Client: My target is the YcgL domain of the putative HAD-like hydrolase Noc_2718 from Nitrosococcus oceani: QSCAIYRSCKRNDSYLYVESQDDFSRVPGKLLEMLGKLEFVMRLELRPEISLAQANTREVMQMLREKGYFLQLSSREYRRS

My starting antibody Fv is: VH: QVQLQESGPGLVKPSETLSLTCTVSGFSISGNDWHWVRQAPGKGLEWLGVIKFDGSTKYNTPFTSRLTISVDTSKNQFSLKLSSVTAADTAVYYCARLELTYFDHWGQGTLVTVSS VL: EIVLTQSPDFQSVTPKEKVTITCRASQSIYMALHWYQQKPDQSPKLLIKHANALESGIPSRFSGSGSGTDFTLTINSLEAEDAATYYCQQFYISPATFGQGTKLEIK

The two are predicted to dock like this:
Amino acid sequence: QSCAIYRSCKRNDSYLYVESQDDFSRVPGKLLEMLGKLEFVMRLELRPEISLAQANTREVMQMLREKGYFLQLSSREYRRS
Amino acid sequence: QVQLQESGPGLVKPSETLSLTCTVSGFSISGNDWHWVRQAPGKGLEWLGVIKFDGSTKYNTPFTSRLTISVDTSKNQFSLKLSSVTAADTAVYYCARLELTYFDHWGQGTLVTVSS
Amino acid sequence: EIVLTQSPDFQSVTPKEKVTITCRASQSIYMALHWYQQKPDQSPKLLIKHANALESGIPSRFSGSGSGTDFTLTINSLEAEDAATYYCQQFYISPATFGQGTKLEIK
């Protein structure tokens, strides 16, 4: 499963996975508005044995096939004042 | 500011269990993958294993029978236990956090010496 | 398991010179190759992520390049504080692995 990962400049430590670099056609417009400007991080091939941080790789691969994107939200909201 | 700090005994006798704790501050332990990496004196870095956000664990092959990684959510800590230690387990032990595929935060490291 | 082989193991270098360190992966890891600096008695410090992205706070004299199996860390105009051991790392496939390290000393 081919994958391109982008980081949200507006929501730090949030990542958007898409099937192809620069192809956001399968991403809901409201989600793109929420994420704001996206910076390219890297391209890679996902395989079941890959251990992605804070994610289940098989689920990421399934979401990419079914919906065309996967959103990984930040886990850094530990201490909200 | 996220900080990781290892703590535990610096000296462990052969055949006993090495036990370390990593205290996490500035970040919730829940929802994250937490790792242990070690470095024998004068040697390179060796990944030991991870406890993932869902509670599952993966251990590097040489350690599968001896290593246990666990989390204490109430203390915002995660721990390492390595049983049946020998002198070959003498090393600086680091706790670390993974972001995507790289380690973005490391503890200071704690030296554990296995000696009689 | 993916083996990372660094070259050279050791290099003694004159200040202000350019230094090149290579890392070869035993199979393609795409862009998932990261570089760390480690000084004596310190934890590793992330320098370069995703082959070529400079980590915040790292001097611009450090750069990375490569993809697939062949990667390079470059230090343009070496400074005395750059004397350290450098490691490449991957976690594209479990287990996470590191190169054997490259020690740089200043002449």
């Amino acid at each position: 499963q081919s994958c391109a990962i982008y980081r949200s400049c507006k929501r730090n430590d949030s990542y958007l996975y898409v099937e192809s670099q620069d192809d956001f056609s399968r991403v809901p417009g409201k989600l793109l508005e929420m994420l704001g400007k996206l910076e390219f991080v890297m391209r890679l091939e996902l395989r079941p044995e890959i251990s992605l941080a804070q994610a289940n790789t098989r689920e990421v691969m399934q979401m990419l096939r079914e919906k065309g994107y996967f959103l990984q939200l930040s886990s850094r909201e530990y201490r909200r004042s | 500011q996220v900080q990781l700090q290892e703590s535990g005994p610096g000296l462990v006798k052969p055949s006993e269990t090495l036990s370390l704790t990593c205290t996490v501050s500035g970040f919730s332990i829940s929802g994250n993958d937490w790792h242990w990496v070690r470095q024998a004196p004068g040697k390179g870095l060796e990944w030991l294993g991870v406890i993932k956000f869902d509670g599952s664990t993966k251990y590097n092959t040489p350690f599968t029978s001896r290593l246990t990684i666990s989390v204490d959510t109430s203390k915002n800590q995660f721990s390492l236990k390595l049983s049946s230690v020998t002198a070959a387990d003498t090393a600086v032990y680091y706790c670390a956090r993974l972001e995507l595929t790289y380690f973005d935060h490391w503890g200071q490291g704690t030296l554990v010496t296995v000696s009689s | 398991e993916i083996v990372l082989t660094q070259s050279p193991d050791f290099q003694s270098v004159t200040p202000k010179e350019k230094v090149t360190i290579t890392c070869r992966a035993s199979q393609s890891i795409y862009m998932a190759l990261h570089w760390y600096q480690q000084k004596p008695d310190q934890s590793p410090k992330l320098l370069i992520k995703h082959a070529n992205a400079l980590e915040s706070g790292i001097p611009s004299r450090f750069s990375g390049s490569g993809s697939g199996t062949d990667f390079t860390l470059t230090i343009n105009s070496l400074e005395a504080e750059d004397a350290a051991t450098y490691y490449c790392q991957q976690f594209y496939i479990s287990p996470a692995t590191f190169g054997q390290g490259t020690k740089l000393e200043i002449k």

What is the site like?

Consultant: It combines strand residues, including Y15 and F40 to E45, with loops carrying D13, E49 to N56 and S74 to R76. Target residues have no prefix, while H: and L: mark the binder's heavy and light chains, each numbered sequentially. All structures and effects on binding here are computational judgments of a modelled interface, not measurements.

Client: What does F to L at position H:27 do?

Consultant: The variant is predicted to bind about as tightly as the start. In CDR-H1, H:F27 rests against R76, and leucine keeps that contact while also reaching E77. The ring appears dispensable, but the start remains the current lead.

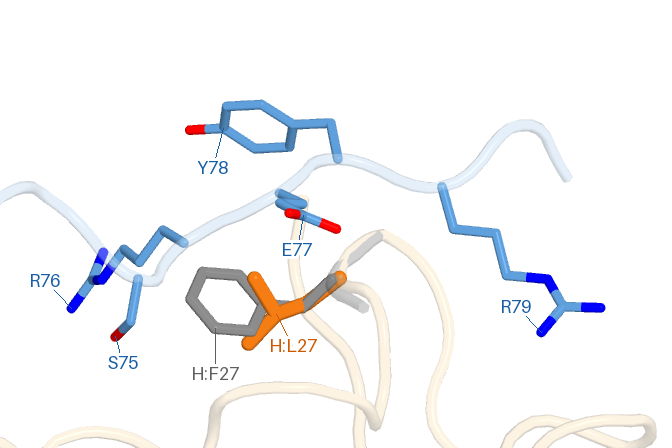
F to L at position H:27, with the old side chain gray, the new one orange and target residues S75 to R79 blue. These views use one predicted model apiece and draw its polar contacts as dashes; the text follows the consensus of the predictions, so the two can differ.

Client: And L to Y at position H:100?

Consultant: That is predicted to bind far more weakly. H:L100 in CDR-H3 nestles against Y15 and M42, and its backbone hydrogen-bonds to that of A53. With tyrosine, the antibody cannot be placed reliably, so I can only infer that the larger, more polar ring fits poorly. Leucine stays.

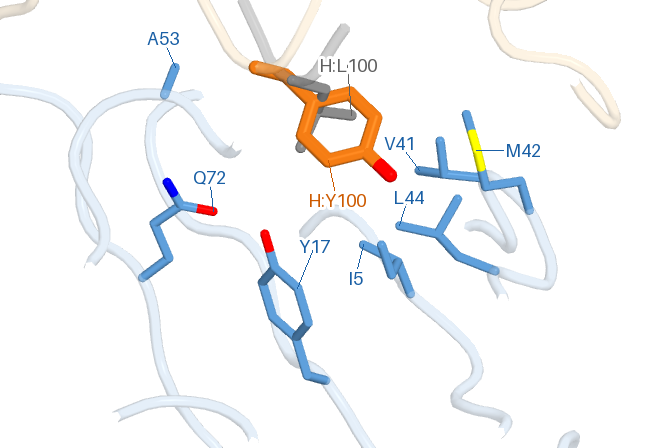
L to Y at position H:100, with target residues I5, Y17, M42 and A53.

Client: What about Y to I at position L:92?

Consultant: This variant is predicted to bind more tightly and becomes the current lead. The CDR-L3 tyrosine lies against L44 and I50 and hydrogen-bonds to the E45 backbone. Isoleucine keeps only I50 of those partners, but adds a backbone-to-backbone hydrogen bond with S51. A smaller hydrophobic side chain may let the two backbones draw together.

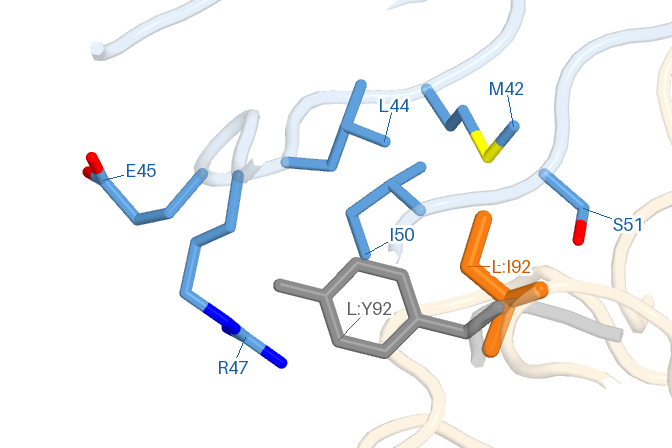
Y to I at position L:92, with target residues L44, E45, I50 and S51.

Client: How does I to G at position L:92 fare?

Consultant: It is predicted to bind much more weakly, so isoleucine stays. No dependable bound arrangement emerges. Glycine removes the side chain that meets I50, and its flexibility plausibly unsettles the backbone pairing with S51.

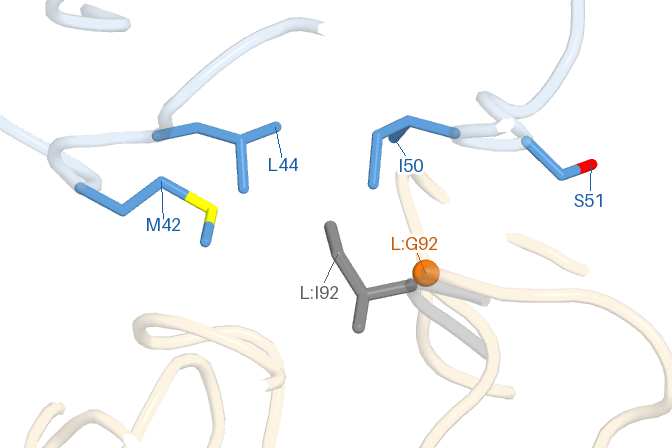
I to G at position L:92, with target residues M42, L44, I50 and S51.

Client: And G to Q at position H:26?

Consultant: Predicted binding is essentially unchanged. The CDR-H1 glycine hydrogen-bonds to R79 through its backbone, whereas glutamine touches and hydrogen-bonds to Y78. That looks like an even trade, and the change is not kept.

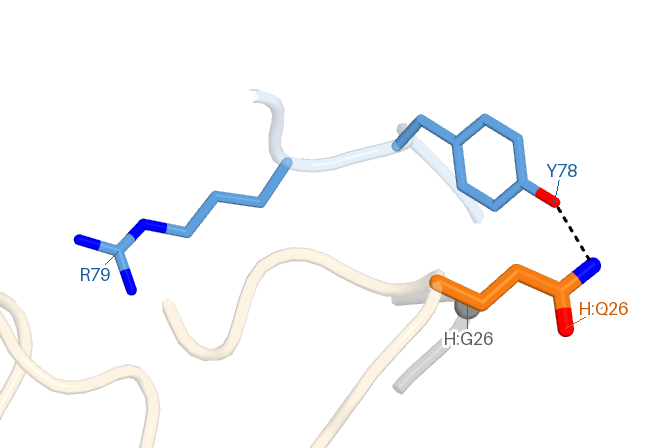
G to Q at position H:26, with target residues Y78 and R79.

Client: What happens with D to I at position H:33?

Consultant: The antibody is predicted to bind more weakly. H:D33 in CDR-H1 touches A53 and hydrogen-bonds to the Q54 backbone. Isoleucine preserves the A53 contact, but its side chain cannot hydrogen-bond, and the bond from H:L98 to Q54 disappears too. Aspartate, which stays, probably helps hold this target loop in position.

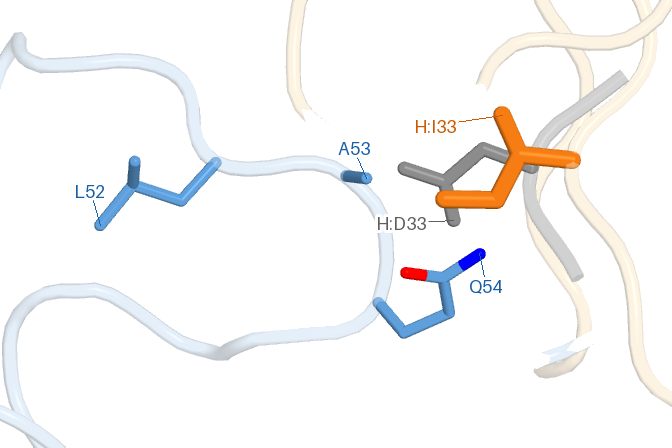
D to I at position H:33, with target residues L52, A53 and Q54.

Client: What about I to L at position L:92?

Consultant: The two are predicted to bind about equally well. Leucine reproduces both the I50 contact and the backbone bond with S51, suggesting that aliphatic bulk matters more than where it branches. The current lead keeps isoleucine.

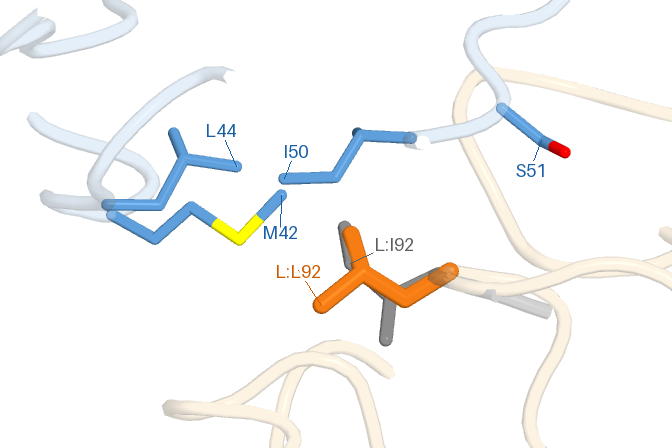
I to L at position L:92, with target residues M42, L44, I50 and S51.

Client: And F to D at position H:27?

Consultant: Predicted binding hardly moves. A salt bridge to R76 replaces the ring's packing against R76 and R79. The charges are complementary, but the gain may only offset the lost packing, and phenylalanine stays.

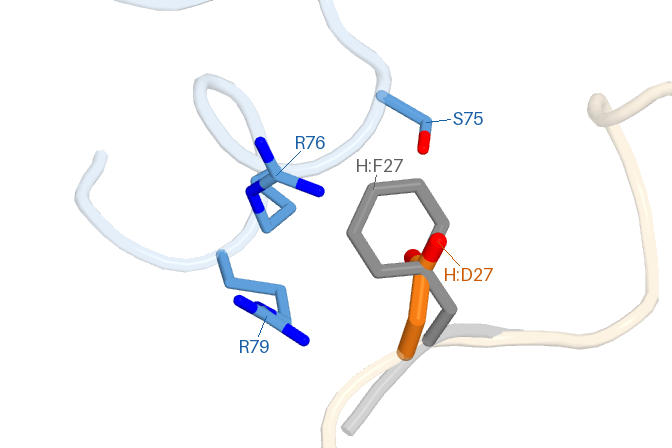
F to D at position H:27, with target residues S75, R76 and R79.

Client: What if D to N at position H:33 comes with H to Q at position L:50?

Consultant: With both changes, the antibody is predicted to bind far more weakly, and neither is kept. Asparagine only grazes A53 and Q54, losing aspartate's hydrogen bond, and H:L98 again loses its bond to Q54. In CDR-L2, glutamine meets V41 as histidine does. The contacts cast suspicion on H:33, but the pair cannot tell us how much each change costs.

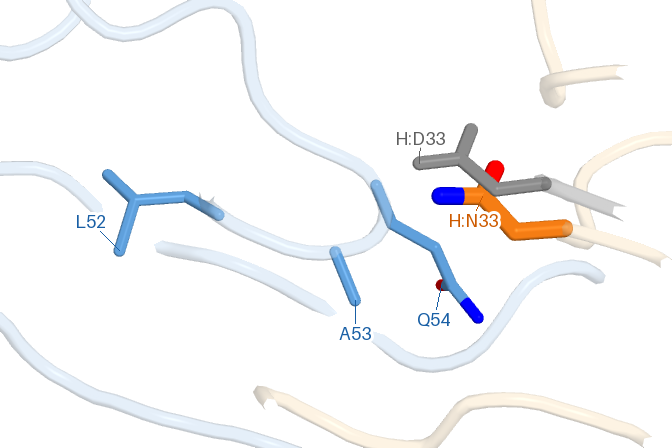
D to N at position H:33, with target residues L52, A53 and Q54.

Client: How about K to A at position H:52?

Consultant: There is no appreciable difference in predicted binding. In the current lead, this CDR-H2 lysine merely brushes L52, Q54 and A55, and alanine makes no lasting contact. There seems little to lose, and the change is set aside.

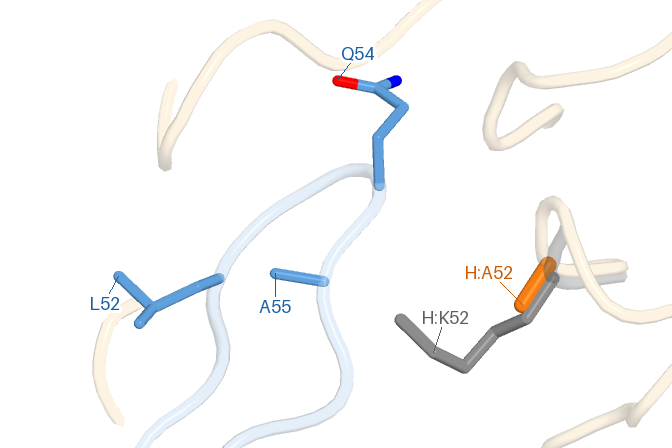
K to A at position H:52, with target residues L52, Q54 and A55.

Client: And L to I at position H:98?

Consultant: This variant is predicted to bind slightly more tightly and becomes the current lead. Either side chain sits against A53 from CDR-H3. The backbone hydrogen bond from H:98 to Q54 drops out here, while the H:D33 backbone gains one to Q54. That swap does not clearly explain the small gain.

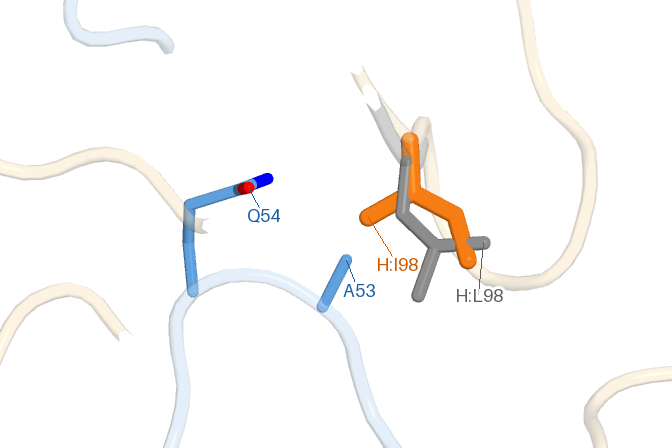
L to I at position H:98, with target residues A53 and Q54.

Client: What about E to N at position H:99 together with N to Y at position L:52?

Consultant: The combination is predicted to bind slightly more tightly, so both join the current lead. H:E99 in CDR-H3 hydrogen-bonds to Y15 but puts a negative charge near D13, whereas neutral asparagine hydrogen-bonds to both. In CDR-L2, L:N52 has no stable partner, while the longer tyrosine reaches the F40 backbone with a hydrogen bond. Either change could be responsible, and some repulsion may persist because H:D104 now lies near D13.

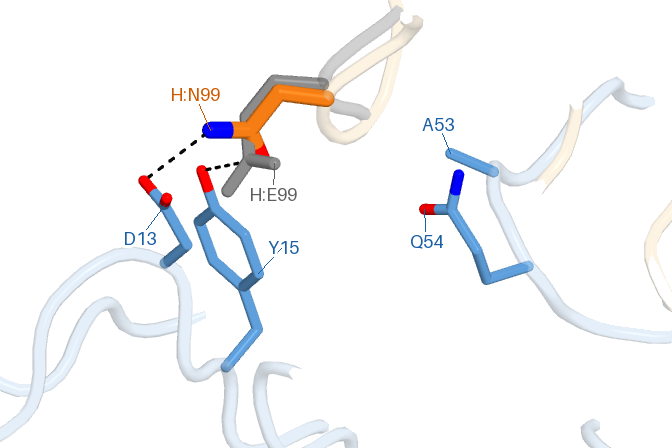
E to N at position H:99, with target residues D13, Y15, A53 and Q54.

Client: What does F to Q at position H:27 do?

Consultant: It leaves predicted binding about level. Glutamine only skims S75 and R76, giving up the ring's packing on R76. New contacts elsewhere, including a salt bridge from H:R97 to E77, may compensate. The current lead stands.

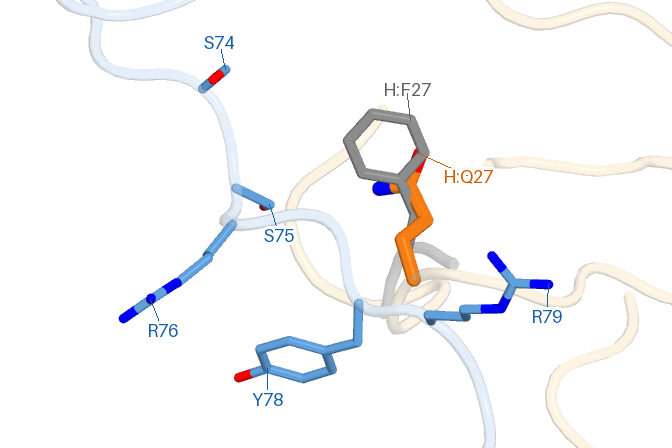
F to Q at position H:27, with target residues S75, R76, Y78 and R79.

Client: And G to Y at position H:31?

Consultant: It is predicted to bind much like the current lead and is not kept. The CDR-H1 glycine scarcely reaches Q54 and S75. Tyrosine lies against S75 and Y78 and hydrogen-bonds to R79, while its backbone bonds to Q54 and S75. However, H:F27, H:N32 and H:D33 all give up contacts, which may cancel the benefit.

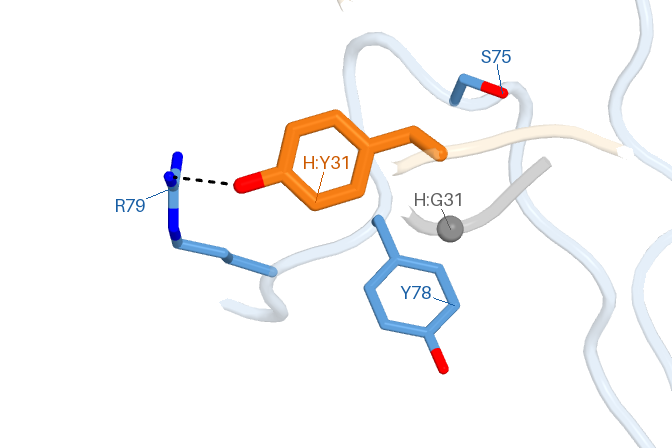
G to Y at position H:31, with target residues S75, Y78 and R79.

Client: Which design comes out best overall?

Consultant: The one combining Y to I at position L:92, L to I at position H:98, E to N at position H:99 and N to Y at position L:52. It is predicted to bind far more tightly than the start, with a confidently modelled interface in which the H:I98 backbone does bond to Q54. Its sequence is: VH: QVQLQESGPGLVKPSETLSLTCTVSGFSISGNDWHWVRQAPGKGLEWLGVIKFDGSTKYNTPFTSRLTISVDTSKNQFSLKLSSVTAADTAVYYCARINLTYFDHWGQGTLVTVSS VL: EIVLTQSPDFQSVTPKEKVTITCRASQSIYMALHWYQQKPDQSPKLLIKHAYALESGIPSRFSGSGSGTDFTLTINSLEAEDAATYYCQQFIISPATFGQGTKLEIK

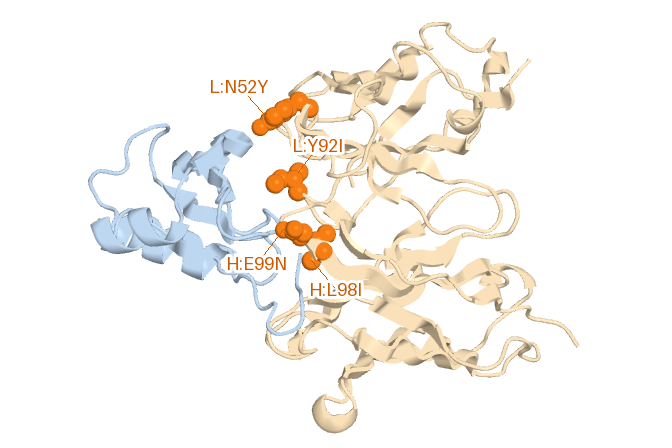
The whole final complex, with the target pale blue, the binder pale orange and side chains that differ from the start as orange spheres.

Client: So what does this target want from a binder?

Consultant: The predictions favor hydrogen bonds to the target backbone from S51 to Q54, flanked by medium-sized hydrophobic side chains. That means isoleucine or leucine at L:92 against I50, aspartate at H:33 for the Q54 backbone, and leucine at H:100, which meets I5 and Y15 while pairing with the A53 backbone. They lean slightly toward isoleucine at H:98, and toward asparagine at H:99, beside D13 and Y15, combined with tyrosine at L:52, beside F40.

They argue against tyrosine at H:100, glycine or tyrosine at L:92, isoleucine at H:33, and asparagine at H:33 paired with glutamine at L:50. Positions H:26, H:27, H:31 and H:52 tolerate the changes considered, but extra contacts around S75 to R79 bring no predicted gain.